Fitting a Minibinder to Urease Subunit Gamma

The site on urease subunit gamma posed a problem of mixed chemistry. Its helices exposed nonpolar side chains beside charged ones, and a binder had to cover the former without leaving the latter deprived of both water and partners.

Target sequence: MHLMPREQEKLMIVVAADLARRRQARGLKLNFPESVAIISYELIEGARDGRTVADLMSYGTTLLTRDDVMEGVPEMIHDVQIEATFPDGTKLVTVHDPIR

Starting minibinder, 83 residues: SRLTNEEFKKIIEELKKEFGKKLKNVEDYKAFAKRVIKRLREKGKDKEDVFFVLFWLYRFFGKYMSDEEKSELFEYFMELLNQ

All structures were computed, and each effect on binding came from calculation rather than experiment. Each variant was made from the running best, initially the starting design, and its mutations were carried forward only where stated.

Predicted binding with p.Arg2Leu and p.Leu3Ile worsened sharply. In the binder's opening loop, Arg2 had formed a salt bridge with target Glu34 and a hydrogen bond to the target's Lys29 backbone. Leu2 only rested against target Arg23. Ile3 kept the backbone hydrogen bond to target Asn31, making position 2 the likelier cause.

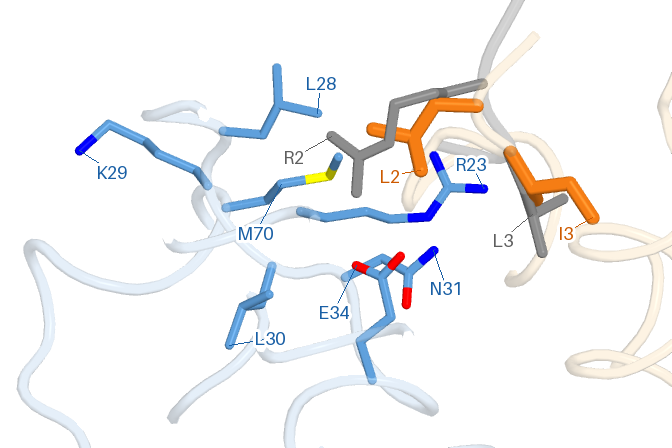
Mutations p.Arg2Leu and p.Leu3Ile near target Lys29 and Glu34, with old side chains gray, new ones orange and target residues blue. Here and below, any dashes link polar atoms that lie close in one sampled model; the text goes by what most predictions agree on, which may be fewer bonds.

Scoring p.Glu48Gly with p.Arg59Asn suggested much poorer binding. In binder helix 3, Glu48 had paired with target Arg23, and Arg59 with target Glu9. The shorter, neutral replacements scarcely reached the target, and either lost salt bridge could have mattered.

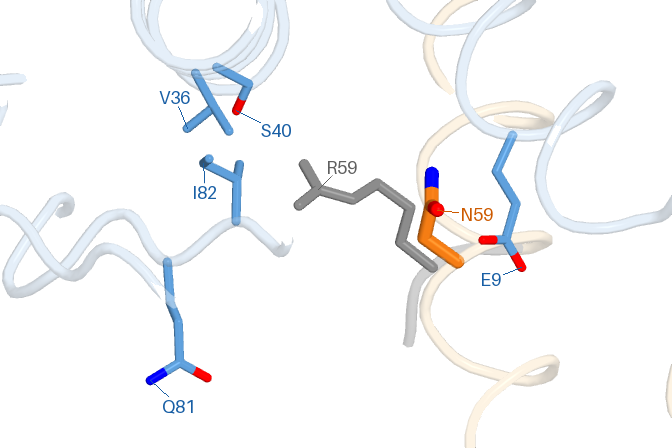
Mutation p.Arg59Asn near target Glu9 and Gln81.

As a variant of the running best, p.Phe74Tyr was predicted to bind about equally well. Either ring in binder helix 4 lay against target Gln8 and Met12, and the hydroxyl added no contact.

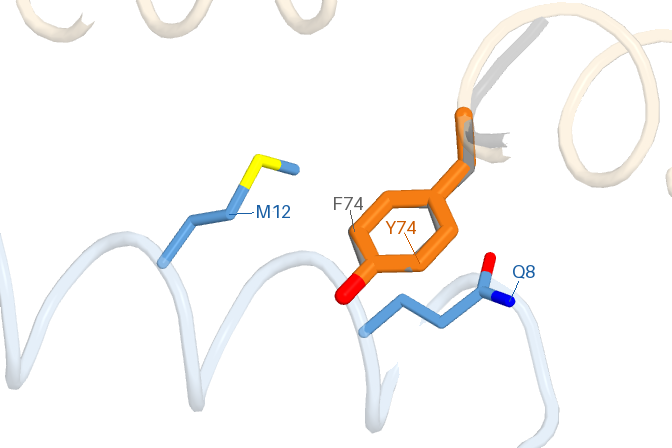
Mutation p.Phe74Tyr beside target Gln8 and Met12.

With p.Phe8Ile and p.Phe52Asn on the binder, computed binding fell far below the running best. Ile8 in helix 1 retained contact with target Phe32 and Pro33. Phe52 in helix 3 had covered a patch including target Ala16, Leu19 and Pro33, which polar Asn52 only grazed, probably sacrificing nonpolar burial.

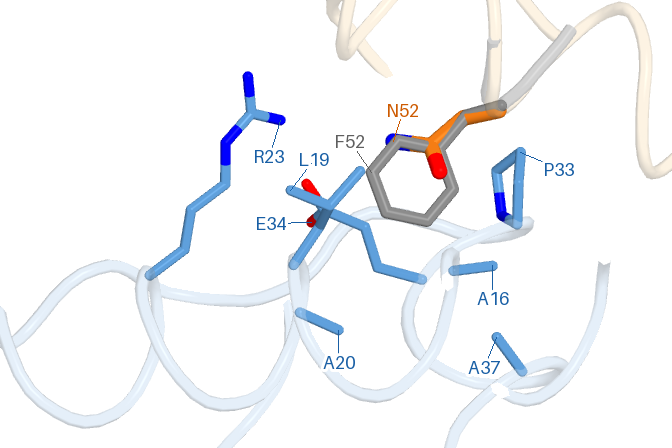
Mutation p.Phe52Asn near target Ala16, Leu19 and Pro33.

Modelled binding with p.Phe52Tyr worsened. Tyrosine gained hydrogen bonds to the target backbone at Ala16 and Ala20 but lost packing against target Ala20 and Arg23. The new bonds perhaps failed to repay the cost of taking a hydroxyl out of water.

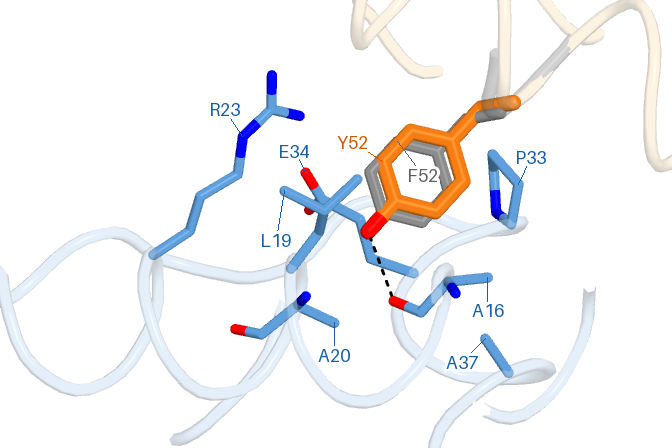
Mutation p.Phe52Tyr beside target Ala16, Ala20 and Arg23.

Scoring p.Phe51Val with p.Phe74His suggested far poorer binding. Phe51 in binder helix 3 had spanned Met12, Val15, Ala16 and Leu19, a nonpolar stripe along a target helix. Valine hardly reached that stripe, a likelier explanation than His74, which preserved the old contacts.

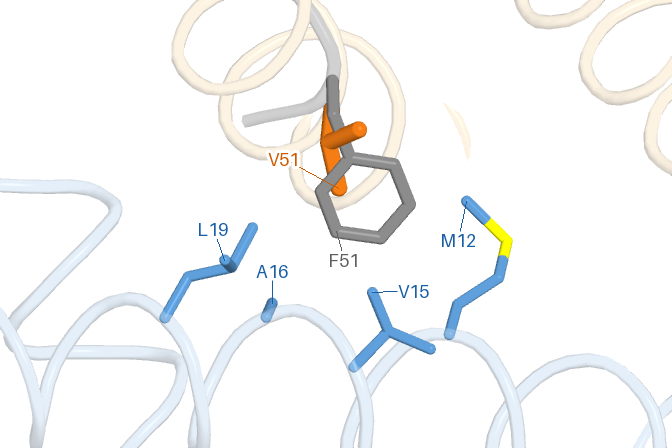
Mutation p.Phe51Val facing target Met12, Val15, Ala16 and Leu19.

The p.Asn5His variant was predicted to be a stronger binder and became the running best. In binder helix 1, histidine kept asparagine's contacts with target Met70, Val73 and Met76, added target Gly72, and hydrogen-bonded to the backbone there instead of at target Phe32. A polar ring plausibly suited this mixture of nonpolar side chains and accessible backbone.

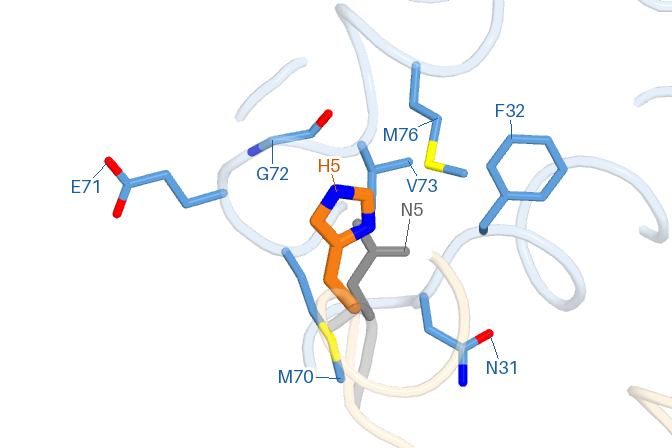
Mutation p.Asn5His near target Met70, Gly72 and Met76.

Placing p.His5Phe and p.Phe52Asp on the binder sent expected binding steeply down. Phe5 retained the packing but could not hydrogen-bond to target Gly72. Asp52 gained a salt bridge with target Arg23, yet gave up most of the ring's contacts and brought negative charge near target Glu34.

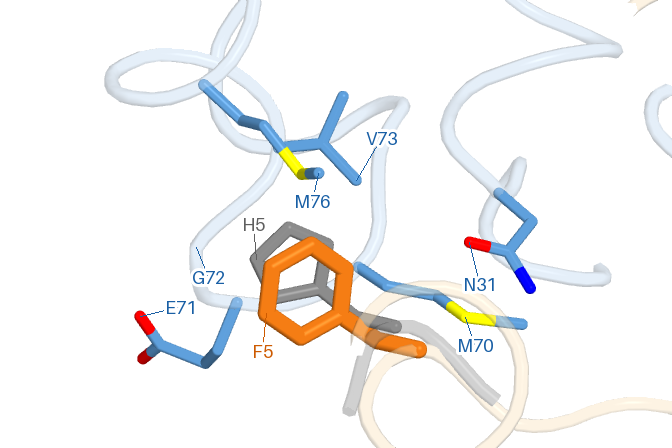
Mutation p.His5Phe near target Gly72 and Val73.

Predicted binding with p.Arg2Gln and p.Leu3Ile improved, and both were carried forward. Binder Gln2 hydrogen-bonded to the target's Glu34 and Lys29 backbone and touched its Met70, while Ile3 kept the backbone bond to target Asn31. Glutamine probably relieved repulsion from target Arg23 while preserving polar bonds that leucine could not make.

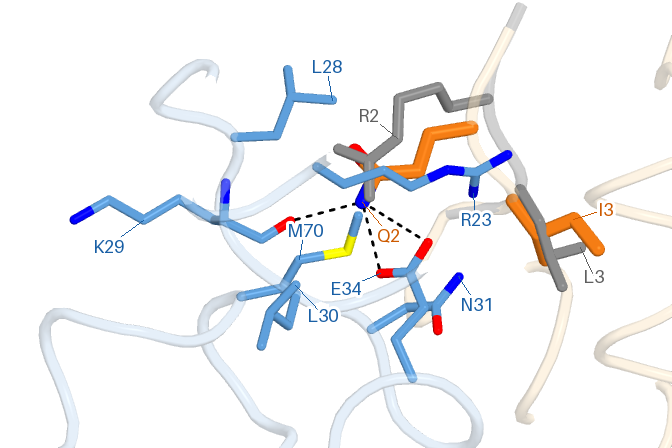
Mutations p.Arg2Gln and p.Leu3Ile near target Arg23, Lys29 and Glu34.

Scoring p.Glu48Trp suggested much poorer binding. Tryptophan still lay against target Leu19 but forfeited the salt bridge with target Arg23. This single mutation implied that bulk could not substitute for complementary charge here.

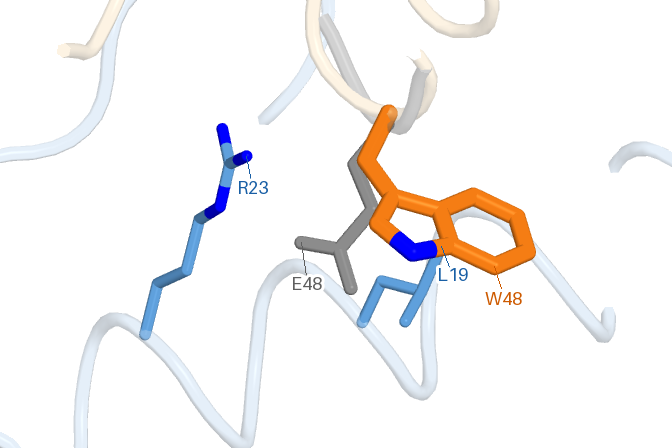
Mutation p.Glu48Trp beside target Leu19 and Arg23.

The variant with p.Phe51Tyr and p.Phe52Leu was a stronger binder in the model and became the running best. Binder Tyr51 covered the same stripe and added a hydrogen bond to the target's Met12 backbone. Leu52 covered less than phenylalanine but remained a nonpolar partner for target Ala16, Pro33 and Glu34. Neither mutation could be credited alone.

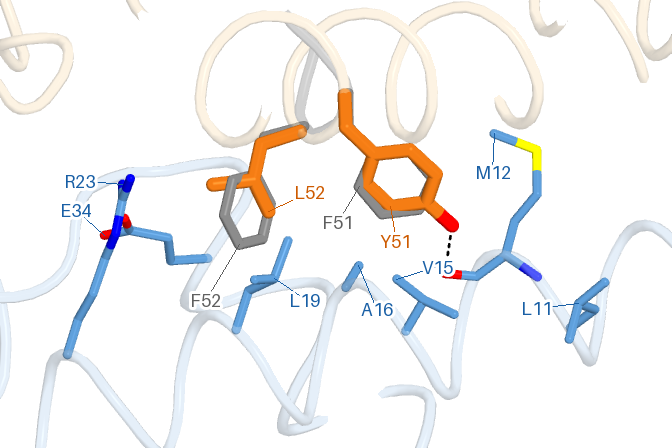
Mutations p.Phe51Tyr and p.Phe52Leu facing target Met12, Ala16 and Leu19.

With the reversions p.His5Asn and p.Tyr51Phe, computed binding went down against the running best. Binder Asn5 bonded to the target's Glu71 backbone but lost contact with its Gly72. Binder Phe51 lost the bond to target Met12 and the contact with target Leu19. The separate costs remained unresolved.

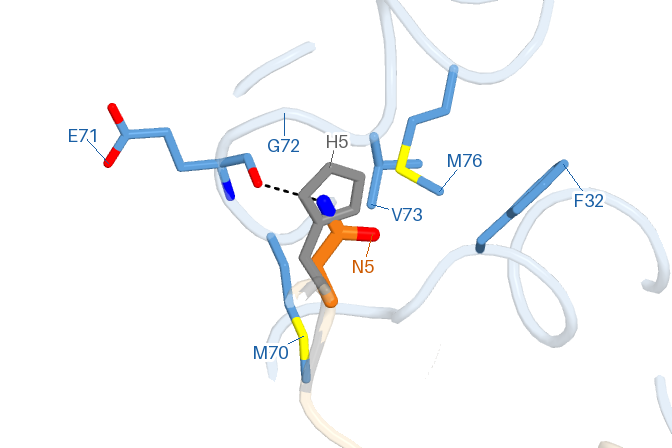
Mutation p.His5Asn near target Glu71 and Gly72.

Modelled binding with p.Lys9Arg and p.Asp49Ser worsened greatly. In binder helix 1, Arg9 lost lysine's packing against target Met76, and in helix 3, Ser49 lost aspartate's salt bridge with target Arg23. Binder Gln2 also traded its hydrogen bonds for one to that arginine, so the damage may have been distributed.

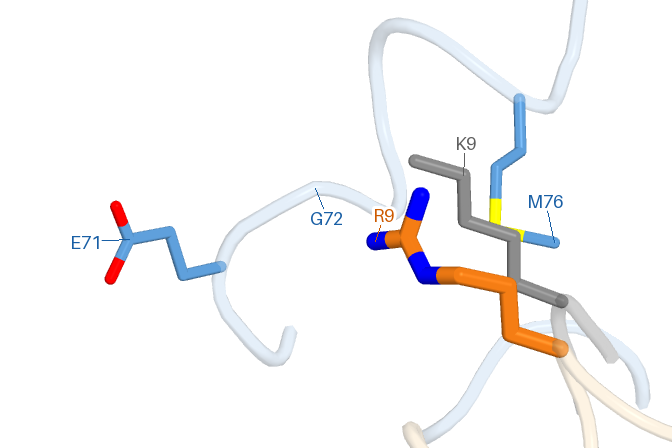
Mutation p.Lys9Arg near target Gly72 and Met76.

Scoring p.Phe77Ala suggested essentially unchanged binding. Neither side chain at this position in binder helix 4 made a lasting target contact. Binder Leu52 and Arg59 shed some contacts without evident cost.

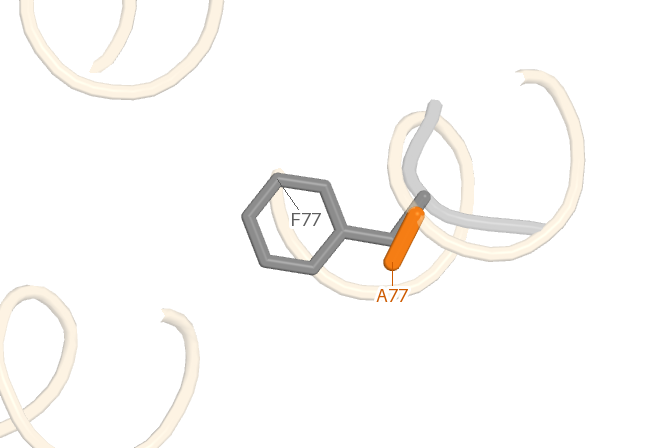
Mutation p.Phe77Ala, with no target residue close enough to draw.

The variant with p.His5Leu and p.Trp56Val was predicted to be a far weaker binder. Leu5 lost contact with target Met70, while Val56 in helix 3 kept target Phe32 and added target Pro33. These modest changes explained little, although binder Gln2 also lost its hydrogen bonds to target Lys29 and Glu34.

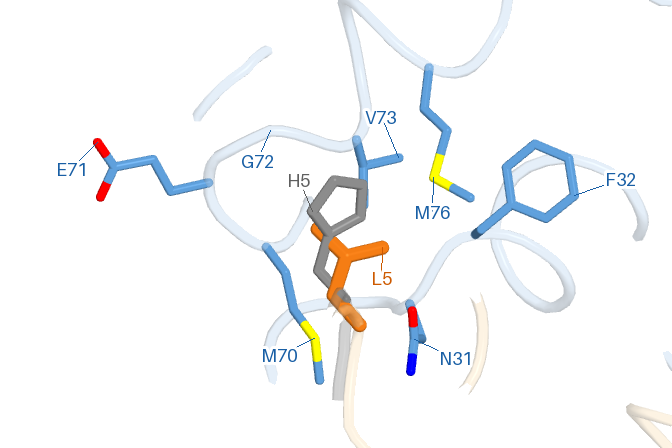
Mutation p.His5Leu near target Met70 and Val73.

With p.Leu52His and p.Ser71Tyr on the binder, expected binding dropped far below the running best. Leu52 had supplied nonpolar packing, and Ser71 in helix 4 had hydrogen-bonded to target Gln8. The variant could not be placed reliably on the target, so its contacts offered no explanation.

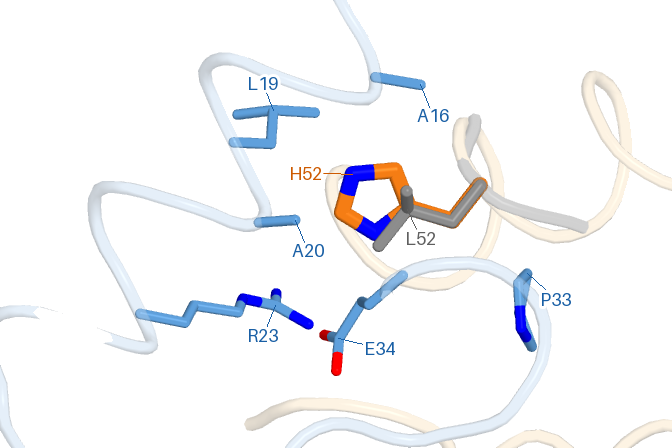
Mutation p.Leu52His, laid onto the earlier design's pose, near target Ala16 and Pro33.

Predicted binding with p.Lys10Glu and p.Phe74Tyr held roughly level. Position 10 in binder helix 1 had no consistent target partner with either charge, and Tyr74 again matched phenylalanine's contacts. A salt bridge between binder Asp46 and target Arg23 returned without clear benefit.

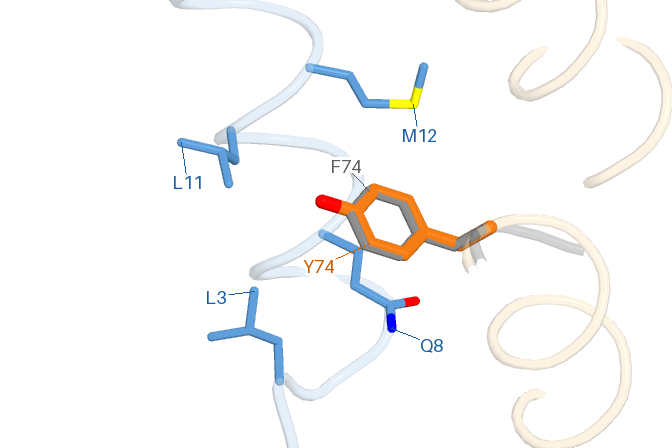
Mutation p.Phe74Tyr near target Gln8, Leu11 and Met12.

Scoring p.Gln2Phe with p.Lys70Leu suggested far poorer binding. Phenylalanine lacked glutamine's hydrogen-bonding amide, and Lys70 in binder helix 4 had rested against target Pro5. The modelled complex was too uncertain to show which mutation mattered.

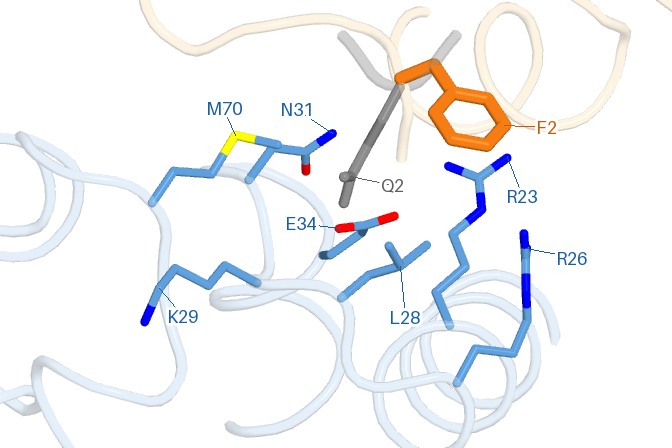
Mutation p.Gln2Phe near target Leu28, Lys29 and Glu34.

As a variant of the running best, p.Gln2Arg was a much weaker binder in the model. Arginine regained its salt bridge with target Glu34 but again brought positive charge near target Arg23, which lost its pairing with binder Glu48. Binder Ile3 also lost its bond to target Asn31. This reversion isolated the value of glutamine and supported the inference of charge repulsion.

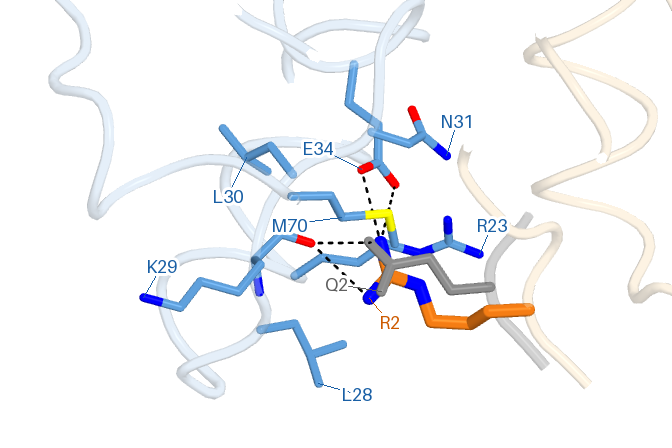
Mutation p.Gln2Arg near target Arg23, Asn31 and Glu34.

The overall best design carried p.Arg2Gln, p.Leu3Ile, p.Asn5His, p.Phe51Tyr and p.Phe52Leu. Its interface was modelled with confidence, and its predicted binding was far better than at the start.

Final sequence: SQITHEEFKKIIEELKKEFGKKLKNVEDYKAFAKRVIKRLREKGKDKEDVYLVLFWLYRFFGKYMSDEEKSELFEYFMELLNQ

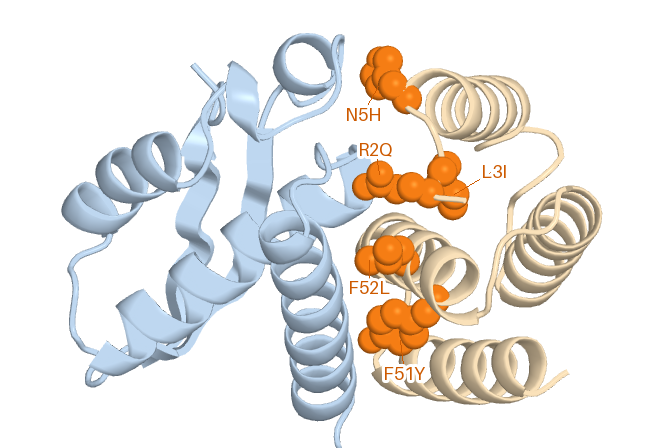
The final complex, with the target pale blue, the binder pale orange and side chains that differ from the start as orange spheres.

The predictions favored a binder whose helix 3 covered the target's nonpolar surface, with an aromatic ring at 51 and a hydrophobic side chain at 52, best as tyrosine and leucine together. Binder Phe55, never varied, and Trp56 extended that cover. Complementary charges flanked it, with binder Glu48 and Asp49 facing target Arg23 and binder Arg59 facing target Glu9, although only Glu48 was tested alone.

Elsewhere on the binder, the predictions favored neutral, hydrogen-bonding glutamine at 2 and histidine at 5, while tolerating tyrosine at 74 and alanine at 77. They argued against arginine at 2, tryptophan at 48 and tyrosine at 52. On the weaker evidence of paired mutations, they also disfavored nonpolar residues at 2 or 5, a small side chain at 51, other polar residues at 52, and loss of the flanking salt bridges.